# A nanobody against the copper resistance protein CopC

The surface this binder covers is a stretch of β-strands and neighbouring loops, where hydrophobic side chains lie among polar and charged ones. It belongs to the copper resistance protein CopC from a Gammaproteobacteria bacterium, and the binder is a 113-residue nanobody.

Target sequence: MKSKSFLRFPAVLATLIVSLAAYAHTPLKTSSPAADSTVAQASAIEVEFNGPVRLVRLQVMQGEVEIPTEFSMNPEPVAAYRIDAPDIPAGKITVEWAAIGADGHTLTDTFSFTVDPNAAATAGN

Starting nanobody: DVQLVESGGGLVQPGGSLRLSCAASESRSRSTVDAWYRQGPGEQRELVAVIISGGMTFYADSVKGRFTISRDNAKNMVYLLMSNLRPEDTAVYYCNRNLFGPWGQGTQVTVSS

Folding the sequences together gives this model.
């Protein structure tokens, strides 16, 4: 008497949980200069969020020294901000930011980039 | 590395006023953003008010027109003047600098009828 095997189970169901974790932790969509990039110069910081936020802090730092910016609060929440900062020096630059999301929660993070005047800018970026 | 100590909380009747104070343990040479948060019983901590460099302010809708954030940079102090208090304003109030931790003990505000 030959019996059929019933031992095979599809292991497909375990993958659904990963998608929900990505939902919770992506407040900043993109920046210019991009995080961890090297640019020849920078005169502005651009940040784009996954949805409208009220940006309440945007500070540009080199070590412990604050670089002046033209940041001011927008009266309305928006998803994209451009902050002029004409005096960004060469070296490692850290941007520290905080925003109020549409749900009223605060979001804060940092990103860094490098200014190297001898770096060749990549066309098409 | 900065310690923030909240004070000025207490028990108050509806419609009353309180002024909260926040003492920072050190001065900074860089600009700062100062904020007040609150956490009611069983609730998440929520933002109440922000004052940024240059003195611009933002308020949660629930407190706009009733609360005023201010600061005295010479004394390294941040204030929250609360007017026309309501029972739903009952919470532990926390000050925060630059909108990230760590958090202090806070000061309890209780508005009871």
């Amino acid at each position: 008497m030959k019996s059929k095997s019933f031992l095979r189970f599809p292991a497909v169901l375990a993958t659904l949980i990963v998608s929900l974790a990505a939902y919770a932790h992506t407040p900043l969509k993109t920046s210019s200069p991009a995080a961890d990039s090297t640019v020849a110069q920078a005169s502005a910081i651009e940040v784009e969020f996954n949805g409208p936020v009220r940006l309440v802090r945007l500070q540009v730092m080199q070590g412990e020294v604050e670089i002046p910016t033209e940041f001011s609060m927008n009266p309305e929440p928006v998803a994209a901000y451009r902050i002029d900062a004409p005096d960004i020096p060469a070296g490692k630059i850290t941007v520290e930011w905080a925003a109020i999301g549409a749900d009223g929660h605060t979001l804060t993070d940092t990103f860094s980039f490098t200014v190297d005047p001898n770096a060749a800018a990549t066309a098409g970026n | 590395d900065v310690q923030l100590v909240e004070s000025g909380g207490g028990l108050v009747q509806p419609g009353g006023s309180l002024r909260l104070s926040c003492a920072a343990s050190e001065s900074r040479s860089r600009s700062t953003v100062d904020a007040w948060y609150r956490q009611g019983p069983g609730e998440q901590r929520e933002l109440v008010a922000v004052i940024i460099s240059g003195g611009m302010t933002f308020y949660a809708d629930s407190v706009k027109g009733r609360f005023t954030i201010s600061r005295d940079n010479a004394k390294n102090m941040v204030y929250l003047l609360m007017s026309n208090l309501r029972p739903e304003d009952t919470a532990v109030y926390y000050c925060n600098r630059n909108l990230f931790g760590p958090w202090g003990q806070g000061t309890q505000v209780t508005v009871s009828s």

Numbering runs sequentially along each chain rather than following an antibody scheme. All structures and binding effects here are computed, not measured. Each trial makes its replacements in the nanobody, starting from the best design so far, and is compared with that design.

## Trial 1: F58Y

The predicted effect of F58Y on binding is favorable. This CDR2 ring rests against the target's R54, M73 and I100 both before and after the replacement. Tyrosine adds a hydroxyl that may suit a partly polar edge, but the contacts themselves do not explain the gain. Y58 is carried forward.

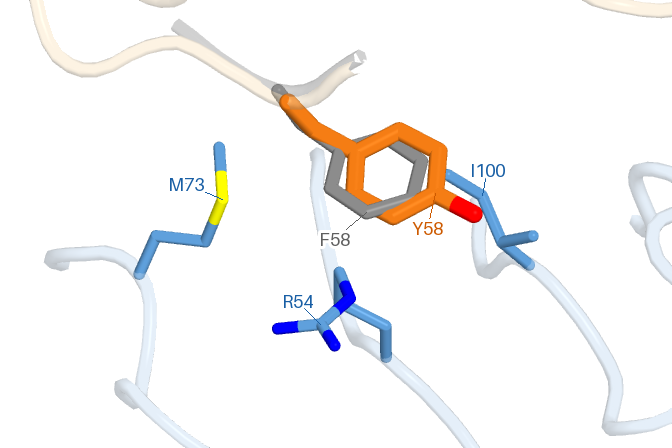
F58Y beside the target's R54, M73 and I100, with the old side chain in gray, the new one in orange and target residues in blue. Throughout, dashed lines are the polar contacts of just the one model drawn; the description keeps to bonds found in a majority of the models.

## Trial 2: R30P+S31R

For R30P+S31R in CDR1, the computed consequence is a loss in complex formation. Binder R30 lies against the target's M61 and E66 and forms a salt bridge with E96, despite the nearby positive charge of R57. Binder S31 hydrogen-bonds to the target's Q59 and E66.

P30 makes no lasting contact, R31 merely leans on E66, and binder L99 loses the target's V56. The missing polar bonds are a likely cause, though the blame cannot be divided. Neither replacement is kept.

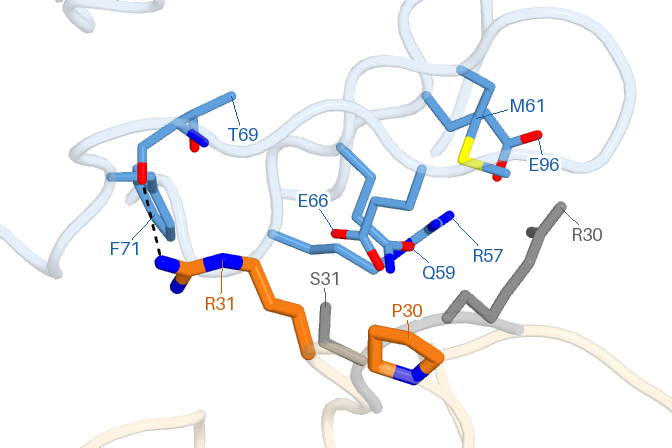
R30P+S31R, with target residues including R57, Q59, M61, E66 and E96.

## Trial 3: Y58P+F100W

With Y58P+F100W, predicted affinity falls far below that of the best design so far. The nanobody binds in a different orientation. In CDR2, P58 touches the target's V56 instead of R54, M73 and I100. In CDR3, where F100 only grazed the target's T108, W100 reaches P77 and A102. Proline removes a broad ring and may distort the strand, but the tryptophan could also be responsible. Both are dropped.

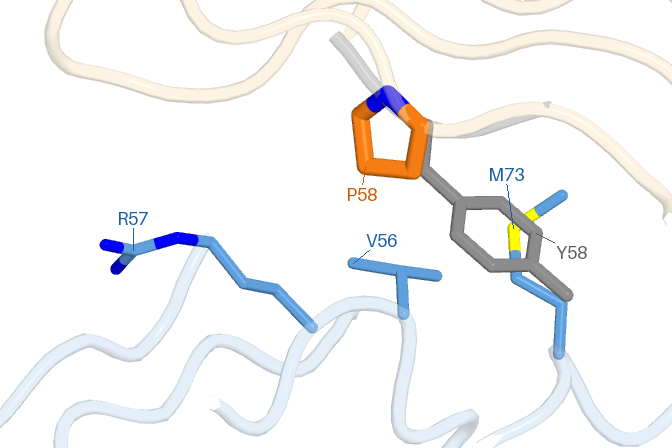
Y58P near the target's V56, R57 and M73, with the old binder laid onto the new pose.

## Trial 4: V33W+T57W

As for binding, V33W+T57W is predicted to be severely impaired. Binder V33 in CDR1 normally sits against the target's R57, while binder T57 in CDR2 just brushes M73. With both tryptophans, no reliable placement of the nanobody emerges. Crowding is plausible when such large rings replace small side chains, but neither site can be singled out. The pair is discarded.

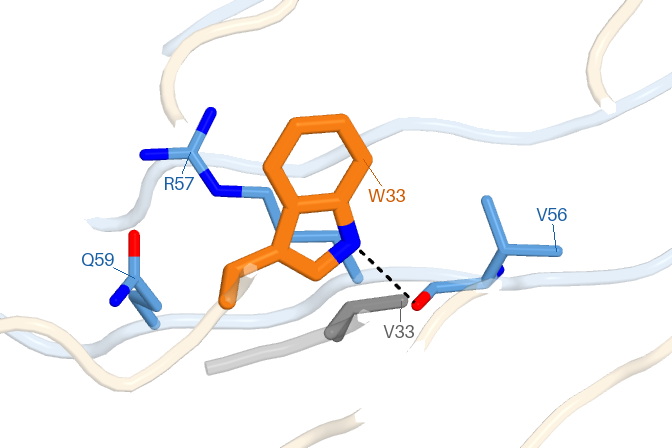
V33W with the target's V56, R57 and Q59.

## Trial 5: R30K+L99I

The bottom line on R30K+L99I is poorer predicted binding. Lysine keeps the charge of R30 in CDR1, yet loses the salt bridge to the target's E96 and the contact with M61, and only skims E66. In CDR3, I99 keeps the target's A98 but trades V56 for T106. Either the lost bridge or the altered hydrophobic fit could account for the result, and neither replacement is retained.

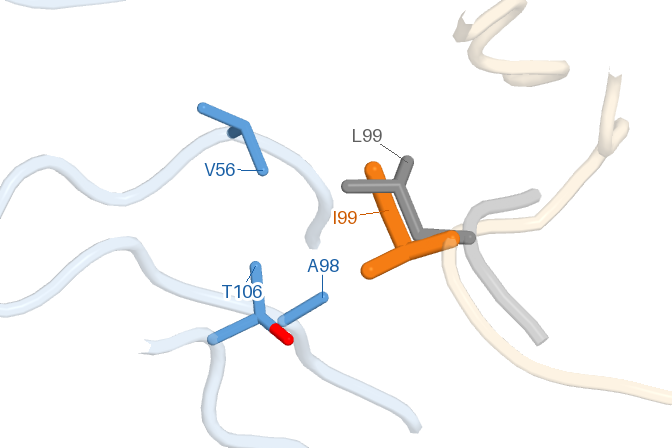
L99I with the target's V56, A98 and T106.

## Trial 6: I52F+M56T

The computed effect of I52F+M56T is strongly unfavorable. Both CDR2 residues ordinarily lie against the target's M73, and I52 also touches the target's V56. The variant cannot be placed with confidence, so its contacts cannot be read. Enlarging one side chain while making the other shorter and more polar may spoil their shared fit around the methionine. Both are left behind.

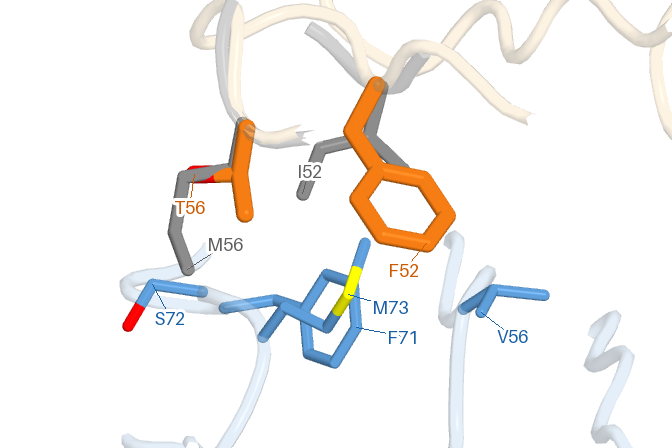
I52F+M56T near the target's V56, F71, S72 and M73, with the variant laid onto the earlier design's pose.

## Trial 7: F100R

F100R brings a predicted gain in complex formation. The CDR3 phenylalanine was hardly touching the target's T108, whereas arginine forms a salt bridge with the target's E96. That pairing seems to outweigh the repulsion expected from the target's R57 close by.

CDR1 adjusts too: binder S29 gains a hydrogen bond to E66, S31 settles against Q59 and V33 reaches the target's V56, while R30 no longer leans on E66. R100 joins Y58 in the best design so far.

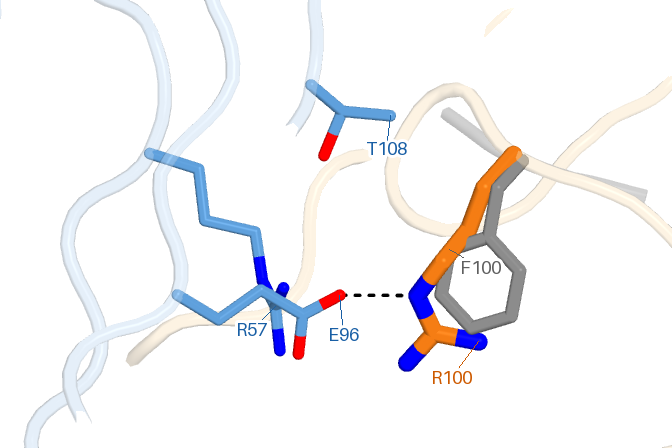
F100R with the target's R57, E96 and T108.

## Trial 8: M56Y+L99F

With M56Y+L99F, predicted affinity rises above that of the best design so far. In CDR2, Y56 meets the target's M73 as the methionine did. In CDR3, L99 was touching the target's A98 and T106, and F99 extends this to the target's V56, A99, I100 and T108.

A flat ring suits a floor of small and hydrophobic side chains, so F99 is the likelier contributor, although the pair does not isolate it. Binder S29 and S31 lose side-chain hydrogen bonds to the target's E66, and I52 loses the target's V56. Both replacements are carried forward.

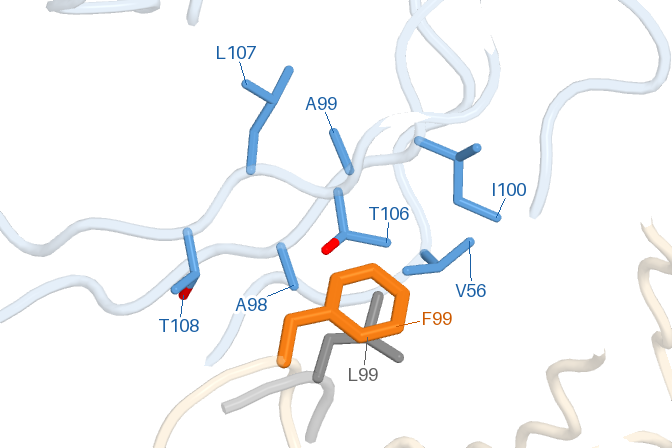
L99F among the target's V56, A98, A99, I100, T106, L107 and T108.

## Trial 9: S31P

In the models, S31P impairs binding. By now this CDR1 serine makes a backbone hydrogen bond to the target's R57, and both touches and hydrogen-bonds to Q59. Proline holds none of these contacts, presumably because it lacks the hydroxyl and constrains the backbone. Binder N98 also loses its hydrogen bond to R57, and I52 regaining the target's V56 does not compensate. S31 stays.

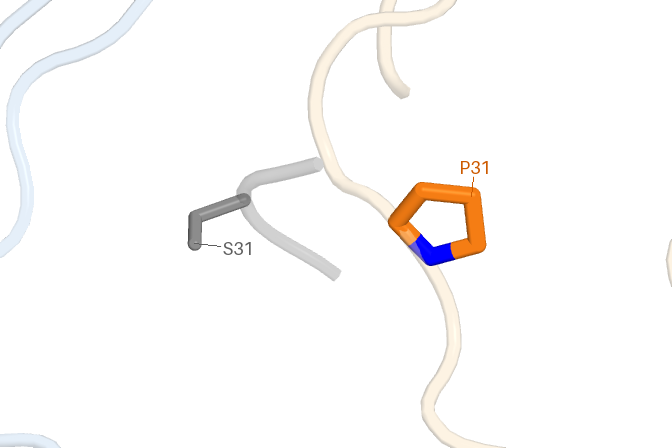
S31P, with the old binder laid onto the new pose and no target residue close enough to be drawn.

## Trial 10: V33I

V33I comes down to weaker predicted binding. Both side chains at this CDR1 position touch the target's V56 and R57, so the differences lie elsewhere. Binder S31 loses its backbone bond to R57, N98 fits less closely against that arginine, and F99 loses the target's A99. The added methyl may nudge its neighbours out of place. Valine is kept.

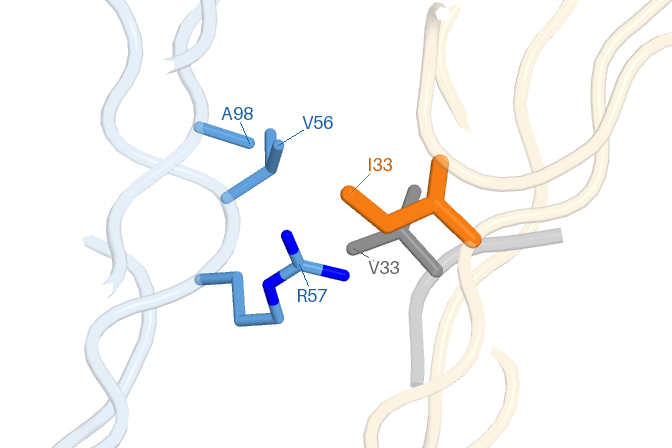
V33I with the target's V56, R57 and A98.

## Trial 11: S31P+V50I

The predicted effect of S31P+V50I is markedly unfavorable. P31 again gives up the serine's bonds to the target's R57 and Q59. In CDR2, V50 was only at the fringe of the target's I100, while I50 presses against both that residue and the target's V56.

The nanobody shifts. Binder T32 meets Q59, N98 bonds to R57 through the backbone instead, and V33 and F99 lose the target's V56 and A99 respectively. Since S31P alone cost less, V50I appears to add harm in this setting, perhaps by acting as a wedge. Neither is adopted.

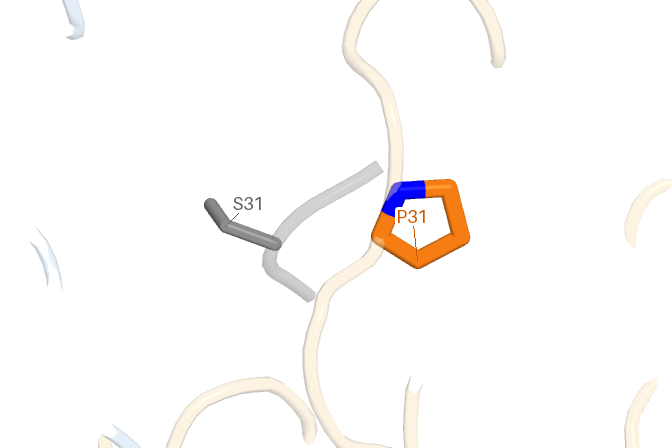
S31P in the double variant, with the old binder laid onto the new pose and no target residue near enough to be drawn.

## Trial 12: F99Q

For F99Q, the computed consequence is a large loss in complex formation. Without the CDR3 ring that spans the target's strands from V56 to T108, no trustworthy binding mode is found. A flexible, polar glutamine probably cannot cover this largely nonpolar floor. As a single replacement, it shows how heavily the modelled interface depends on F99, which remains.

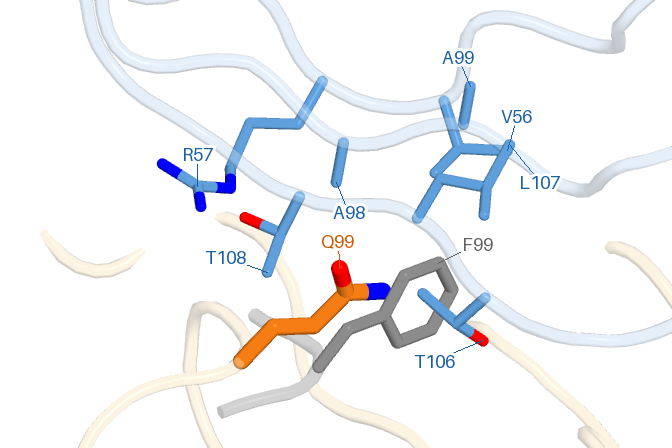
F99Q with the target's V56, R57, A98, A99, T106, L107 and T108.

## Trial 13: N98W

N98W lowers predicted affinity relative to the best design so far. The CDR3 asparagine lies against the target's R57 and hydrogen-bonds to it. Tryptophan touches R57 and Q59 but loses that bond. Binder S31 also loses its close fit with Q59, and R100 its salt bridge to E96. The bulky ring seems to disrupt the surrounding polar network, and it is not kept.

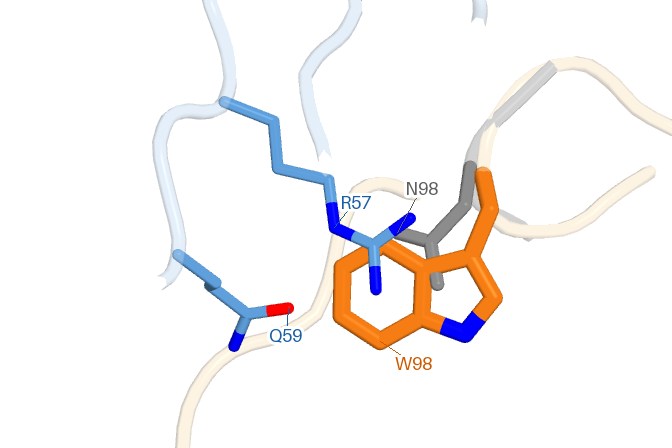
N98W with the target's R57 and Q59.

## Trial 14: R100K

With R100K, modelled binding is essentially unchanged. Lysine preserves the CDR3 salt bridge to the target's E96 and sits similarly close to the positive R57. This suggests that a positive charge on a long side chain matters more here than arginine's particular shape. With no clear gain, R100 stays.

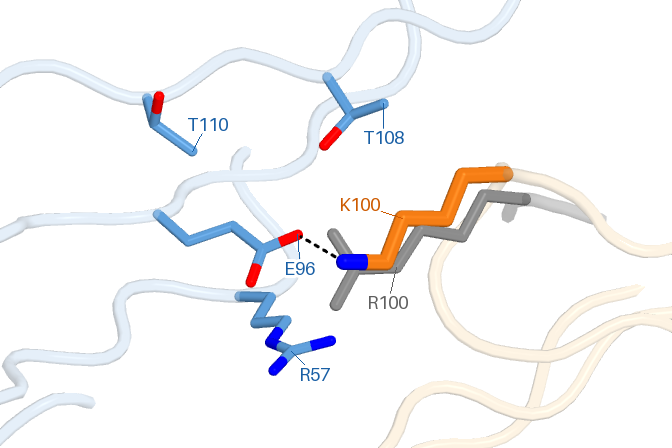
R100K with the target's R57, E96, T108 and T110.

## Trial 15: S29R+R100H

The verdict on S29R+R100H is poorer predicted binding. In CDR3, the shorter and usually neutral histidine loses the bridge to the target's E96 and only brushes T108. In CDR1, where S29 was skimming the target's Q59 and E66, R29 takes over that bridge, again near R57.

Meanwhile binder S31 loses its hydrogen bonds to R57 and Q59, and N98 its bond to R57. Reaching E96 from CDR1 may strain this network, but the two effects cannot be separated. Both replacements are set aside.

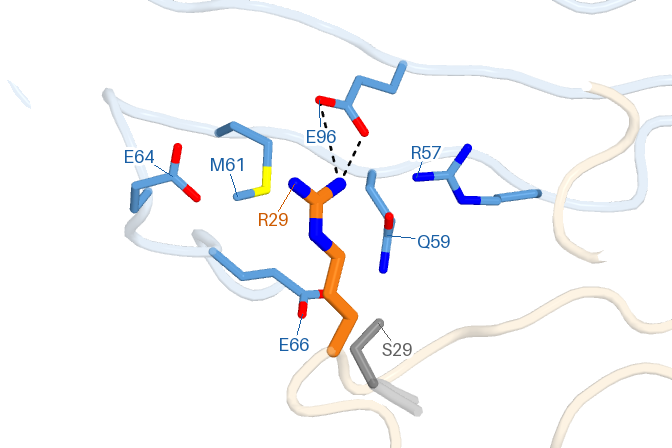
S29R with target residues including R57, Q59, E66 and E96.

## Trial 16: V33L

The computed effect of V33L is about neutral. Leucine keeps the CDR1 contacts with the target's V56 and R57. Binder S31 gains a hydrogen bond to E66, while F99 loses the target's A99. Leucine is the same size as the less successful isoleucine, so shape probably matters: branching farther from the backbone may make the extra carbon easier to accommodate. V33 is retained.

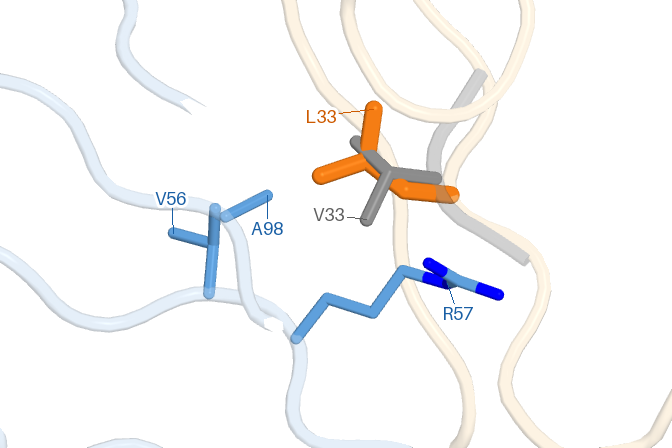
V33L with the target's V56, R57 and A98.

## Trial 17: N98Q

N98Q produces a predicted loss in complex formation. Glutamine still touches the target's R57 from CDR3 and hydrogen-bonds to it, but binder S31 loses its bonds to R57 and Q59. The longer side chain may hold the arginine or the loops in a position that no longer suits CDR1. N98 stays.

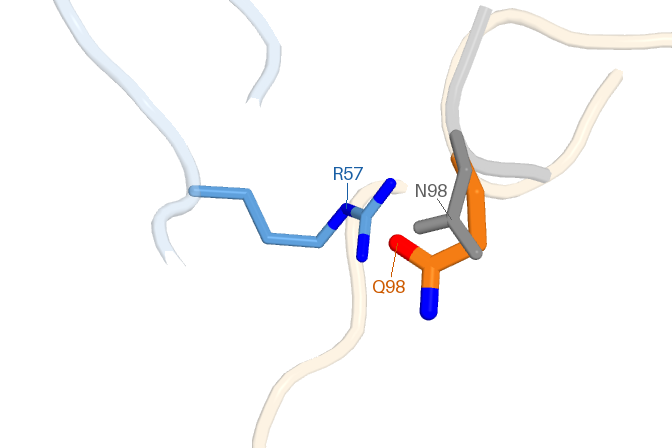
N98Q with the target's R57.

## The best design and what CopC wants

The best design overall comes from trial 8 and carries M56Y+F58Y+L99F+F100R. It is predicted to bind far better than the starting nanobody, with a confidently modelled interface.

Final nanobody: DVQLVESGGGLVQPGGSLRLSCAASESRSRSTVDAWYRQGPGEQRELVAVIISGGYTYYADSVKGRFTISRDNAKNMVYLLMSNLRPEDTAVYYCNRNFRGPWGQGTQVTVSS

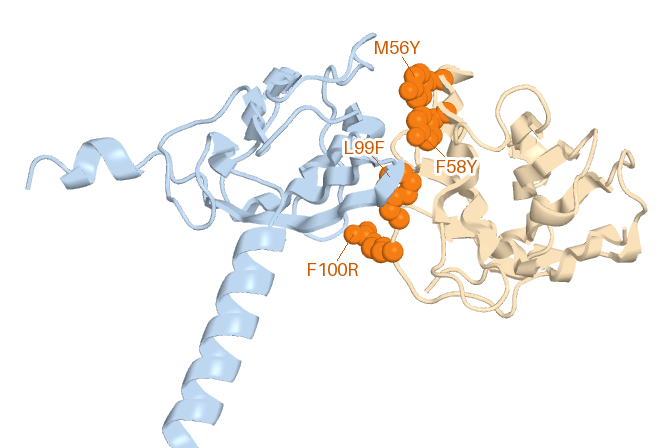
The whole final complex, with the target in pale blue, the binder in pale orange and side chains that differ from the start as orange spheres.

The predictions favor a hydrophobic anchor at binder position 99, where phenylalanine covers the target's V56, A98, A99, I100, T106 and T108. Framework Y37 and L47, never varied, support it by meeting T106, with L47 also against I100. In CDR2, the favored set is I52 and Y56 against the target's M73, with Y58 against R54 and I100.

On the polar side, the models prefer arginine or lysine at binder position 100 to pair with the target's E96. They also prefer compact hydrogen-bonding residues, S31 and N98, for the target's R57 and Q59, with valine or leucine at binder position 33.

The things to avoid, by these predictions, are glutamine at binder position 99, proline at 31, isoleucine at 33 and larger side chains at 98. Added bulk at 50 or 52 is suspect too, though it was tried only in pairs. Even a replacement that keeps its own contacts can lower predicted affinity, apparently by disturbing its neighbours' hydrogen bonds around the target's R57.